Designing a minibinder against a Bacillota transcriptional regulator

The target is a transcriptional regulator from Bacillota.

Target sequence: MLFSDITDCEMLVYRCIQEADNEIGLVGIMDELEKKYQKDWKRSTVCTFIAHLIEKGYVNGRREGRVFYYSSAINDKKFLEAQVKQFMNFWFDGSLEELVQYACLAKGISKKNAAEVVAAIKELEKK

Starting binder sequence: GPPGEPLSEEQFEYYYGQLMAFAAMVRRALRTGASRERLRELAEDLQEAIEDMASYPYPQFRELAEEFRELKRRIERALQ

Computed backbone of the complex, before any changes:
């Protein structure tokens, strides 16, 4: 995809894994996909996405008998920061102010209040 | 050893899919030069999975077990 080498579907699976408190098994991932993203994918489909994430280095697995547990293999916070940076650079030429302005408007914040948030960010950037 | 009890279709898909993901993990460990300790753990896990699959009469497990044997041989060469 535009901001990573994983697909949108793979990203949803990665999100379920990285949001787990520790590690998570296939049944747990499928439950989260259904609850959070309304995806009722077959087991084989989810396993394919997991395999791709492992091959690309986003996910590790460990085996305990016939049960497998998955966890994030990357620094999740740094990955999220990179995603935001790439989005900001692509759409807004690196302007934090523009990113925040559009985020405010998308949340239904008035133009006046969005301008106040942007002004506050400009003051912080000077420090 | 003796054949295992038959798996339901659901159990088979569950296990087979996770074994495929496990093969991906081993391939990455070999490609990225995982530690000797990690490679030894993976070789042990591969052997256990090979033996477990052999307890079932499914052709898909025989094919996957051959892939696992090749991966294990690659680990053994890397540990030489």
């Amino acid at each position: 995809m535009l901001f990573s080498d994983i697909t949108d579907c793979e990203m949803l699976v990665y999100r379920c894994i990285q949001e787990a408190d520790n590690e998570i098994g296939l049944v747990g991932i499928m439950d989260e996909l259904e609850k959070k993203y309304q995806k009722d994918w077959k087991r084989s489909t989810v396993c394919t996405f997991i395999a791709h994430l492992i091959e690309k280095g986003y996910v590790n697995g460990r085996r305990e008998g016939r049960v497998f547990y998955y966890s994030s293999a990357i620094n999740d916070k740094k990955f999220l920061e990179a995603q935001v940076k790439q989005f900001m650079n692509f759409w807004f030429d690196g302007s934090l102010e523009e990113l925040v302005q559009y985020a405010c408007l998308a949340k239904g914040i008035s133009k006046k209040n969005a301008a106040e948030v942007v002004a506050a960010i400009k003051e912080l950037e000077k420090k | 050893g003796p054949p295992g009890e038959p798996l339901s279709e659901e159990q088979f898909e569950y296990y087979y899919g996770q074994l495929m993901a496990f093969a991906a993990m081993v391939r990455r460990a070999l490609r990225t030069g995982a530690s000797r300790e990690r490679l030894r753990e993976l070789a042990e896990d591969l052997q256990e999975a090979i033996e477990d699959m052999a307890s079932y009469p499914y052709p898909q497990f025989r094919e996957l077990a051959e892939e696992f044997r090749e991966l294990k041989r690659r680990i053994e060469r890397a540990l030489q």

All structures and effects on binding described here come from computation rather than experiment.

The first variant combines L19M, A21Y and F22Y in the binder's first helix, where Leu19 and Phe22 rest against the target's Phe68 and Ala21 against its Ala51. Together the replacements are expected to hurt badly, so the starting sequence remains the working design. No reliable bound arrangement emerges, which leaves no contacts to explain the result.

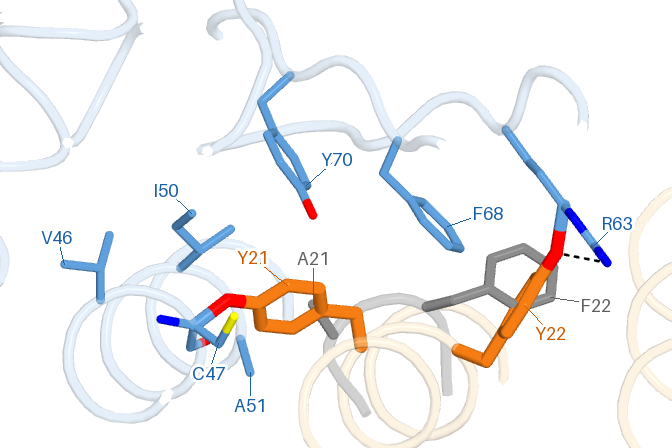
A21Y and F22Y are shown near target Cys47, Ala51, Phe68 and Tyr70, with old side chains in gray, new ones in orange and target residues in blue. In every panel, a dashed line is a polar contact in that particular model; a bond that most other predictions lack is treated as absent in the text.

Next come E10D, Y15M, A24L and A49M. In the first helix, Glu10 forms a salt bridge with target Arg43, Tyr15 lies against target Arg66, and Ala24 meets target Ala51 and Glu55. Ala49, in the second helix, grazes target Arg63. This set is also expected to hurt severely and is dropped. The binder cannot be placed with confidence, and no single replacement can be blamed.

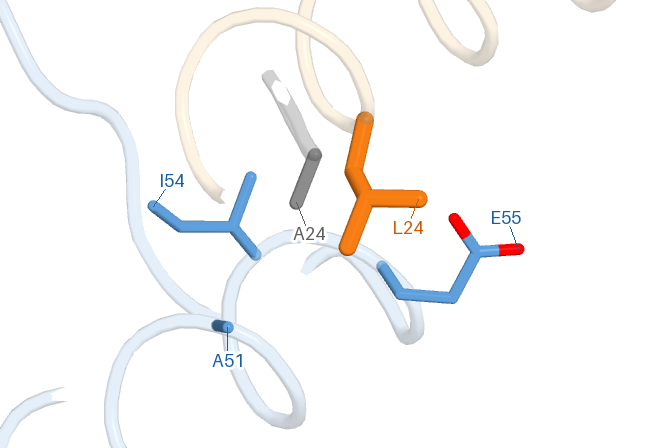
A24L is shown beside target Ala51, Ile54 and Glu55.

P3L changes a loop proline near the binder's N terminus that has no lasting contact with the target. It is expected to make little difference and is not adopted. Leu3 makes no stable contact either, although binder Asp45 eases away from target Arg63.

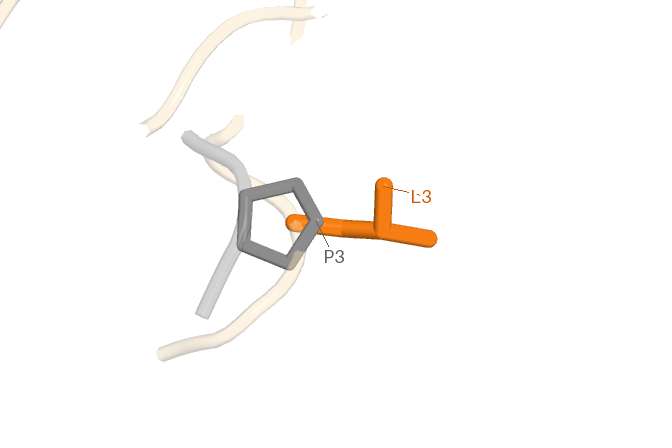
P3L is shown, with no target residue near enough to draw.

A21I enlarges the first-helix alanine that touches target Ala51. This replacement is expected to help greatly, and it enters the working design. Ile21 reaches the target's Cys47, Ile50 and Tyr70, so its branched hydrocarbon probably fills a hydrophobic patch that a methyl group leaves uncovered. That apparently outweighs the packing lost between binder Glu10 and target Arg43, and between binder Leu19 and target Phe68.

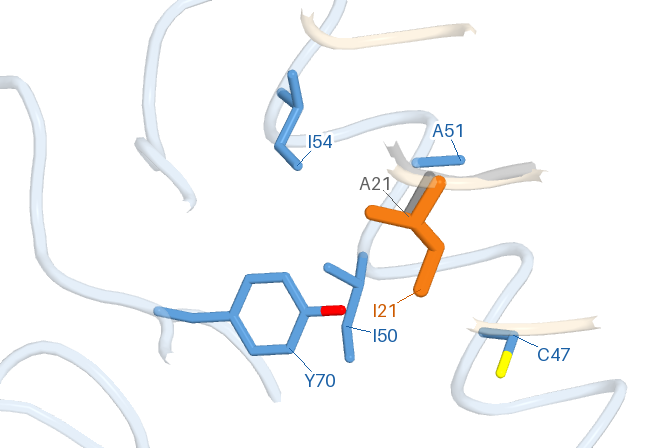
A21I is shown among target Cys47, Ile50, Ala51, Ile54 and Tyr70.

A49G removes the methyl group with which the binder's Ala49 brushes target Arg63. Small as the change is, it is expected to hurt a great deal, and alanine stays. Gly49 has the same marginal contact, so the interface offers no explanation. Glycine's flexibility may weaken the second helix in this particular sequence.

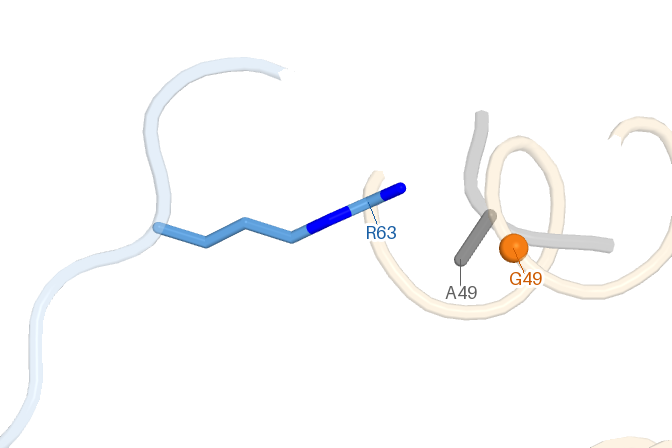
A49G is shown next to target Arg63.

Another variant joins A49G to I21V and D45S. Binder Ile21 sits on target Cys47, Ile50 and Tyr70, while binder Asp45 and Ala49 only skim target Arg63. The combination is expected to hurt heavily and is set aside. Val21 keeps the isoleucine's partners, and Ser45 and Gly49 remain peripheral. New hydrogen bonds link binder Tyr15 to target Arg63 and binder Arg28 to the backbone of target Ile54. Since A49G alone does poorly in the same background, this says little against valine or serine.

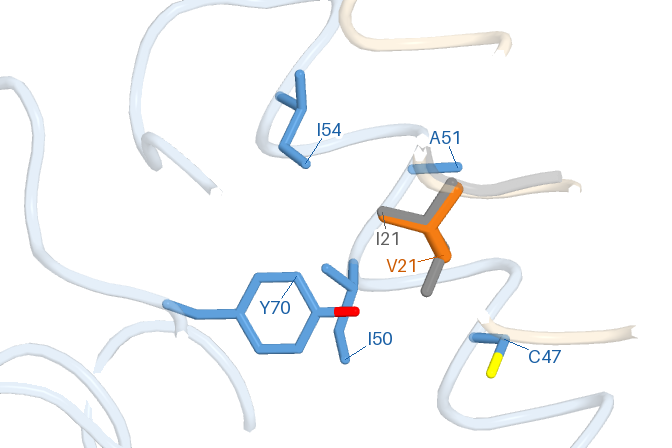
I21V is shown with target Cys47, Ile50 and Tyr70.

A49Q puts a longer, polar side chain in place of the same alanine at the edge of target Arg63. It is expected to hurt, so the working design is unchanged. Gln49 engages the arginine no more closely. Elsewhere, gains that include a salt bridge from binder Asp45 to target Arg63 come with losses: binder Gln18 leaves target Leu26, and binder Arg28 leaves target Gly57. The binder may be settling into a less favorable position.

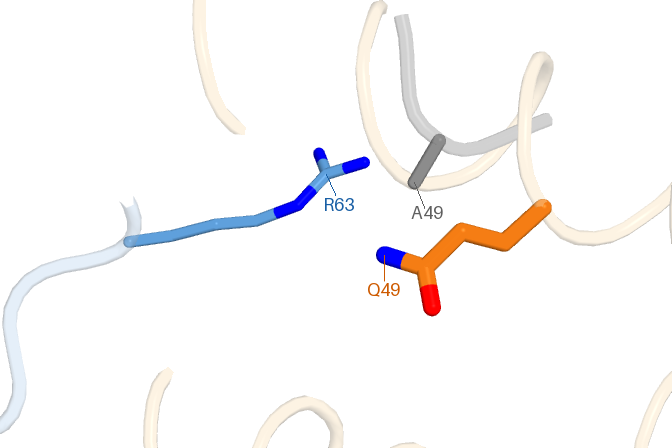
A49Q is shown alongside target Arg63.

D52P replaces a second-helix aspartate that forms a salt bridge with target Arg66. The proline is expected to hurt and is not kept. Pro52 has no stable target contact, and although some packing appears elsewhere, binder Tyr15, Gln18 and Arg28 each lose some. Removing the charge pair is a likely cost, and proline, lacking a backbone amide hydrogen, may also distort the helix.

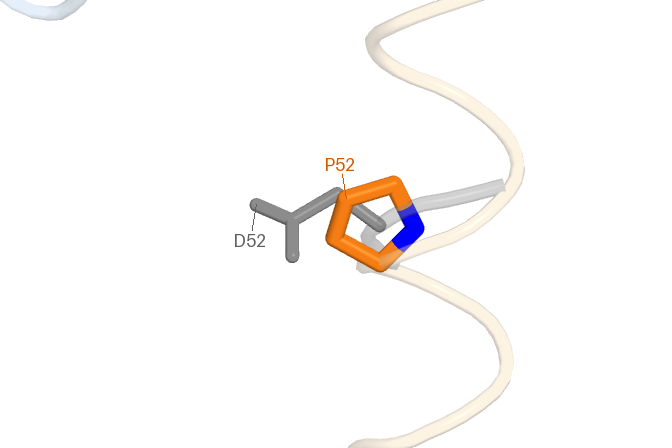
D52P is shown with the old binder laid onto the new pose and no target residue close enough to draw.

Q11E, R28Y, T32V and S55R arrive together. Of the original binder residues, only Arg28 in the first helix consistently touches the target, lying against Glu55 and Gly57 and hydrogen bonding to the Glu55 backbone. This variant is expected to help, and all four replacements are carried forward. Tyr28 gives up the hydrogen bond but covers target Ile54 as well as Glu55 and Gly57. Glu11 and Val32 make no lasting contact, while binder Arg55 brings a positive charge near target Arg66, which would normally be unfavorable. The aromatic ring's broader packing is a plausible source of the gain, but it is not tested alone.

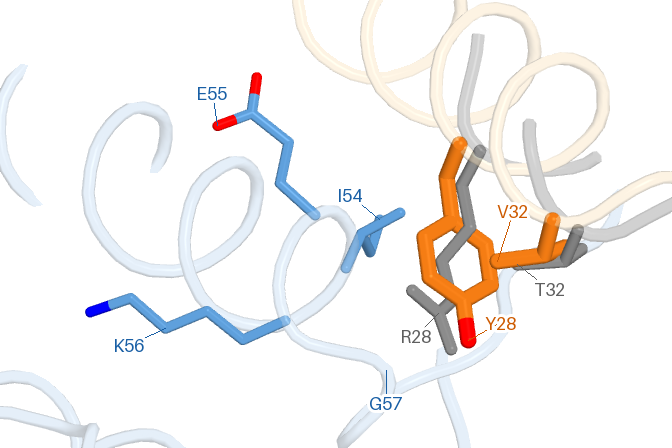
R28Y and T32V are shown with target Ile54, Glu55, Lys56 and Gly57.

The next variant makes Y14G, F22L and A49G. Binder Tyr14 lies against target Leu26, Val27 and Arg43, Phe22 meets target Phe68, and Ala49 grazes target Arg63. The trio is expected to help and becomes the working design. Leu22 retains the contact with Phe68, and both glycines hardly reach the target. Binder Glu13, however, now rests on target Arg43 and hydrogen bonds to the side chain and backbone of target Ser44. Removing the bulky tyrosine may let this stretch of helix settle there, though the three effects cannot be separated. A49G, so costly alone, is here part of an improvement, so its effect may depend on context or simply be outweighed.

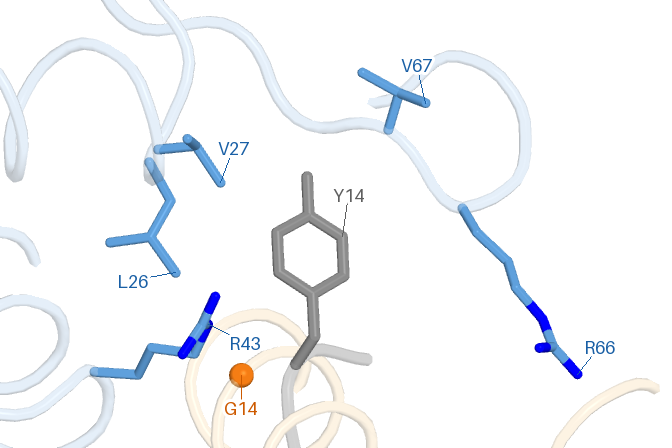
Y14G is shown with target Leu26, Val27, Arg43, Arg66 and Val67.

Q18A shortens a first-helix glutamine that fits against target Leu26 and Phe68 and hydrogen bonds to target Tyr70. It is expected to hurt sharply, and Gln18 stays. Ala18 touches only Phe68, and binder Glu13 and Tyr15 also lose interactions. Extra packing on Phe68 from binder Ile21 and Met25 does not compensate. Glutamine probably supplies both the reach to Leu26 and a polar tip suited to the tyrosine hydroxyl.

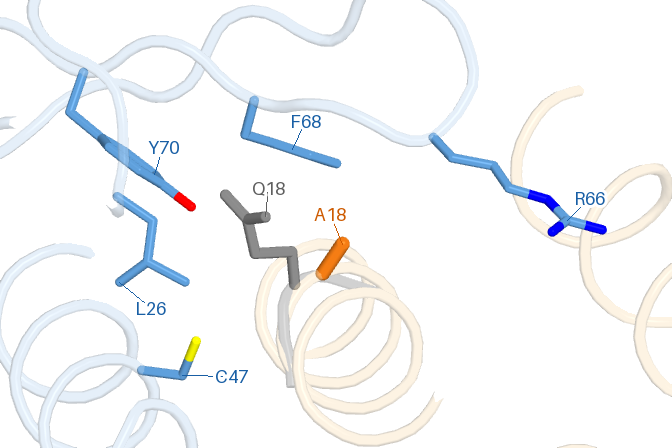
Q18A is shown among target Leu26, Phe68 and Tyr70.

G17K adds a long, charged side chain where the binder's first helix just brushes target Cys47. The lysine is expected to hurt and is discarded. Lys17 contacts target Ser44 and Cys47, but binder Glu13 loses its hydrogen bonds to Ser44 and its packing on target Arg43. The added bulk seems to displace interactions worth more than those it makes.

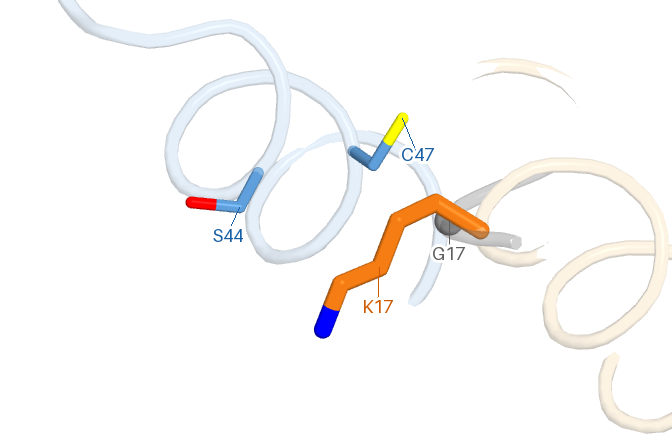
G17K is shown beside target Ser44 and Cys47.

G17F, Q18Y, L19Q and M25F all alter the first helix. Gly17 skims target Cys47, Gln18 engages target Leu26, Phe68 and Tyr70, Leu19 lightly meets target Arg63 and Phe68, and Met25 rests on target Ile54 and Gly61. Taken together they are expected to hurt, and none is retained. Phe17 spreads over target Arg43, Ser44 and Cys47, Phe25 adds target Asn60 and Phe68, and Gln19 has no stable partner. Tyr18 keeps Phe68 but trades its other partners for target Arg63 and Arg66. The broader aromatic packing probably fails to repay the lost hydrogen bonds to target Tyr70 and between binder Glu13 and target Ser44.

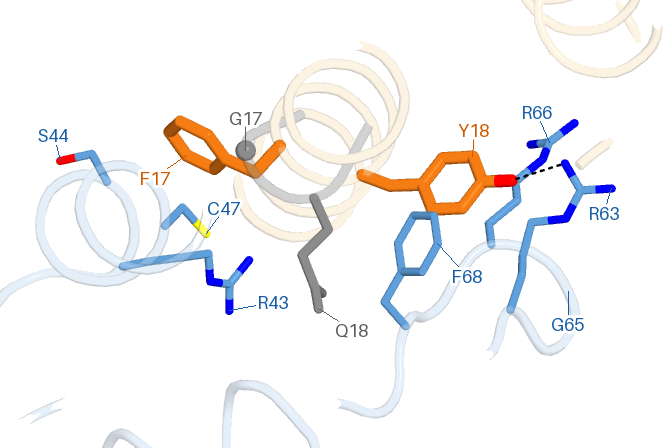
Q18Y and G17F are shown with target Arg43, Ser44, Cys47, Arg63, Arg66 and Phe68.

Q18I substitutes a branched hydrocarbon for the glutamine that touches target Leu26 and Phe68 and bonds to target Tyr70. This is expected to hurt greatly, so the glutamine remains. Like alanine, Ile18 keeps only Phe68, and binder Glu13 loses its hydrogen bonds to target Ser44. Hydrophobic bulk appears to be no substitute for glutamine's shape and amide group.

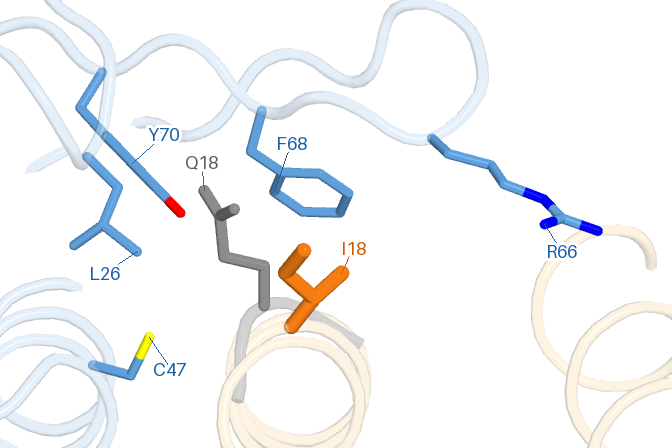
Q18I is shown near target Leu26, Phe68 and Tyr70.

P3L and I21V return, now with Y16H. Binder Pro3 and Tyr16 have no persistent target contact, whereas Ile21 nestles against target Cys47, Ile50, Ala51 and Tyr70. Binding is expected to stay about the same, and the working design stands. Leu3 and His16 remain unengaged, and Val21 keeps all the isoleucine's partners, suggesting that this patch accepts either branched side chain.

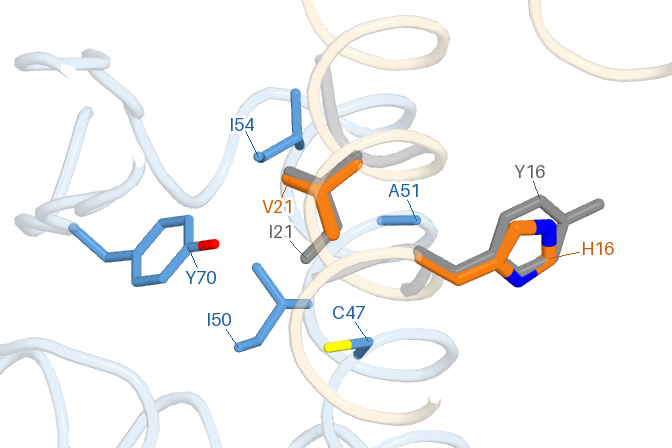
I21V and Y16H are shown with target Cys47, Ile50, Ala51 and Tyr70.

Another variant carries E10Q, G17A, R38H and R55N. Binder Glu10 and Gly17 graze target Arg43 and Cys47, respectively. In the second helix, Arg38 hydrogen bonds to the backbone of target Gly61, and Arg55 sits near target Arg66. The set is expected to hurt and is left behind. Gln10 and Ala17 fit more closely against their partners, and Asn55 removes the like-charge pairing. However, His38 does not reach Gly61, and binder Glu13 again loses its bonds to target Ser44. Either loss could outweigh the gains.

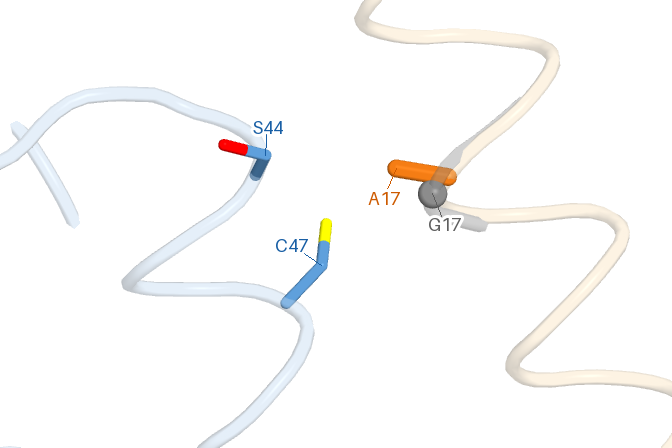
G17A is shown next to target Ser44 and Cys47.

E13M, G17L and R27W change first-helix residues with different jobs: Glu13 holds target Arg43 and Ser44, Gly17 skims target Cys47, and Arg27 forms a salt bridge with target Glu55. These replacements are expected to hurt and are not adopted. Leu17 covers Arg43, Ser44 and Cys47, but Met13 scarcely reaches Arg43 and Trp27 finds no lasting partner. Binder Ala24 also lifts off target Ala51 and Glu55. Trading matched polar groups for hydrophobic ones is a likely cost.

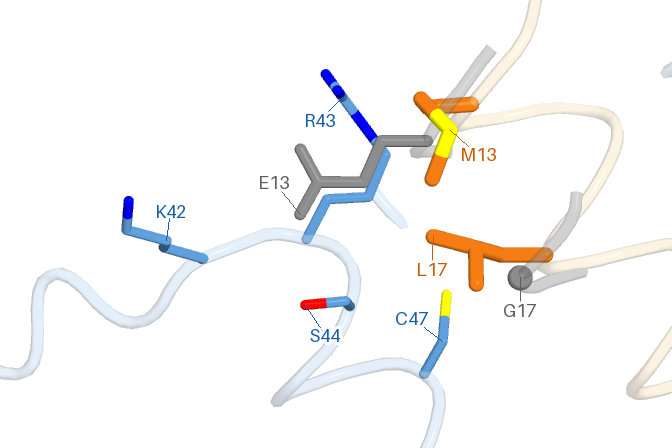
E13M and G17L are shown with target Lys42, Arg43, Ser44 and Cys47.

E13D, G14W and M25T also lie in the first helix. Glu13 bonds to target Ser44 and rests on target Arg43, Gly14 lightly touches target Leu26, Arg43 and Cys47, and Met25 lies against target Ile54 and Gly61. The variant is expected to hurt severely and is rejected. Trp14 contacts target Arg43, Arg66 and Val67, but Asp13 and Thr25 make only glancing contact, and binder Gln18 leaves target Leu26. The shorter side chains probably lack the necessary reach, while tryptophan may push the helix out of position.

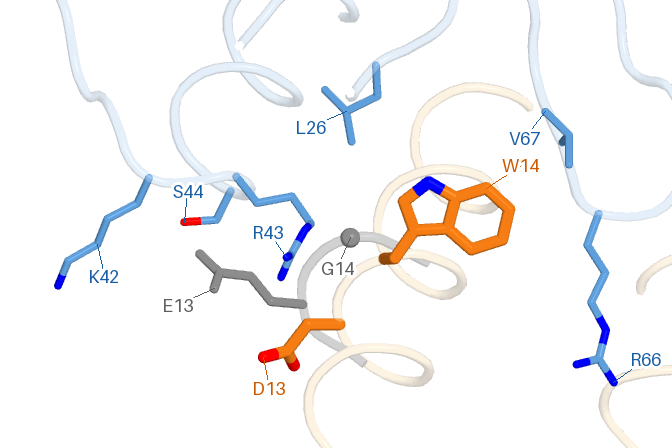
G14W and E13D are shown with target Leu26, Arg43, Ser44, Arg66 and Val67.

The best design overall carries Q11E, Y14G, A21I, F22L, R28Y, T32V, A49G and S55R, which together are expected to help greatly relative to the start.

Its sequence: GPPGEPLSEEEFEGYYGQLMILAAMVRYALRVGASRERLRELAEDLQEGIEDMARYPYPQFRELAEEFRELKRRIERALQ

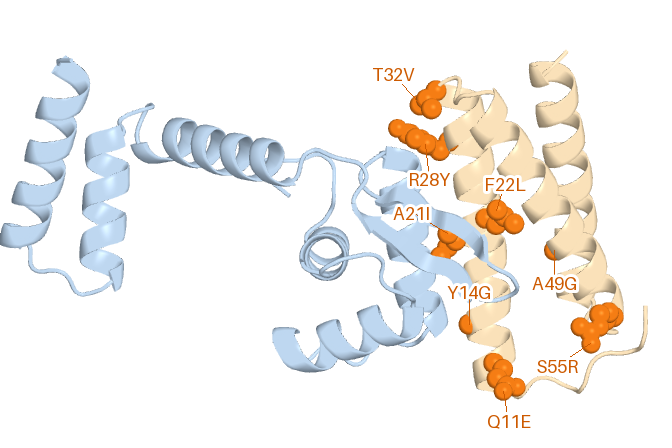
The whole final complex is shown with the target in pale blue, the binder in pale orange and the side chains that differ from the start as orange spheres.

The predictions favor a binder whose first helix carries most of the interface. The clearest preferences are a branched hydrophobic residue at binder position 21, covering target Cys47, Ile50, Ala51 and Tyr70, and glutamine at position 18, lying against target Leu26 and Phe68 while hydrogen bonding to Tyr70. Isoleucine has the best support at 21, with valine apparently tolerated. Around this core, binder Leu22, Ala24, Met25 and Tyr28 provide packing against target Phe68, Ala51 and Ile54. Binder Glu13 bonds to target Ser44, with glycines at binder positions 14 and 17 seemingly leaving it room. Most of these surrounding preferences rest on combined replacements and are less certain.

At the edges, the favored design offers polar partners: binder Arg27 and Arg31 for target Glu55, binder Arg38 for the backbone of target Gly61, and binder Tyr15, Asp45, Asp52 and Tyr56 for the target's Arg63 and Arg66. Binder position 49 calls for caution, since it is sensitive in ways its contacts do not explain. The predictions argue against proline at binder position 52, against losing the amide at 18 and, more tentatively, against shortening 13 or 25. They also disfavor bulk at 17, where added packing repeatedly comes with the loss of the hydrogen bonds to target Ser44.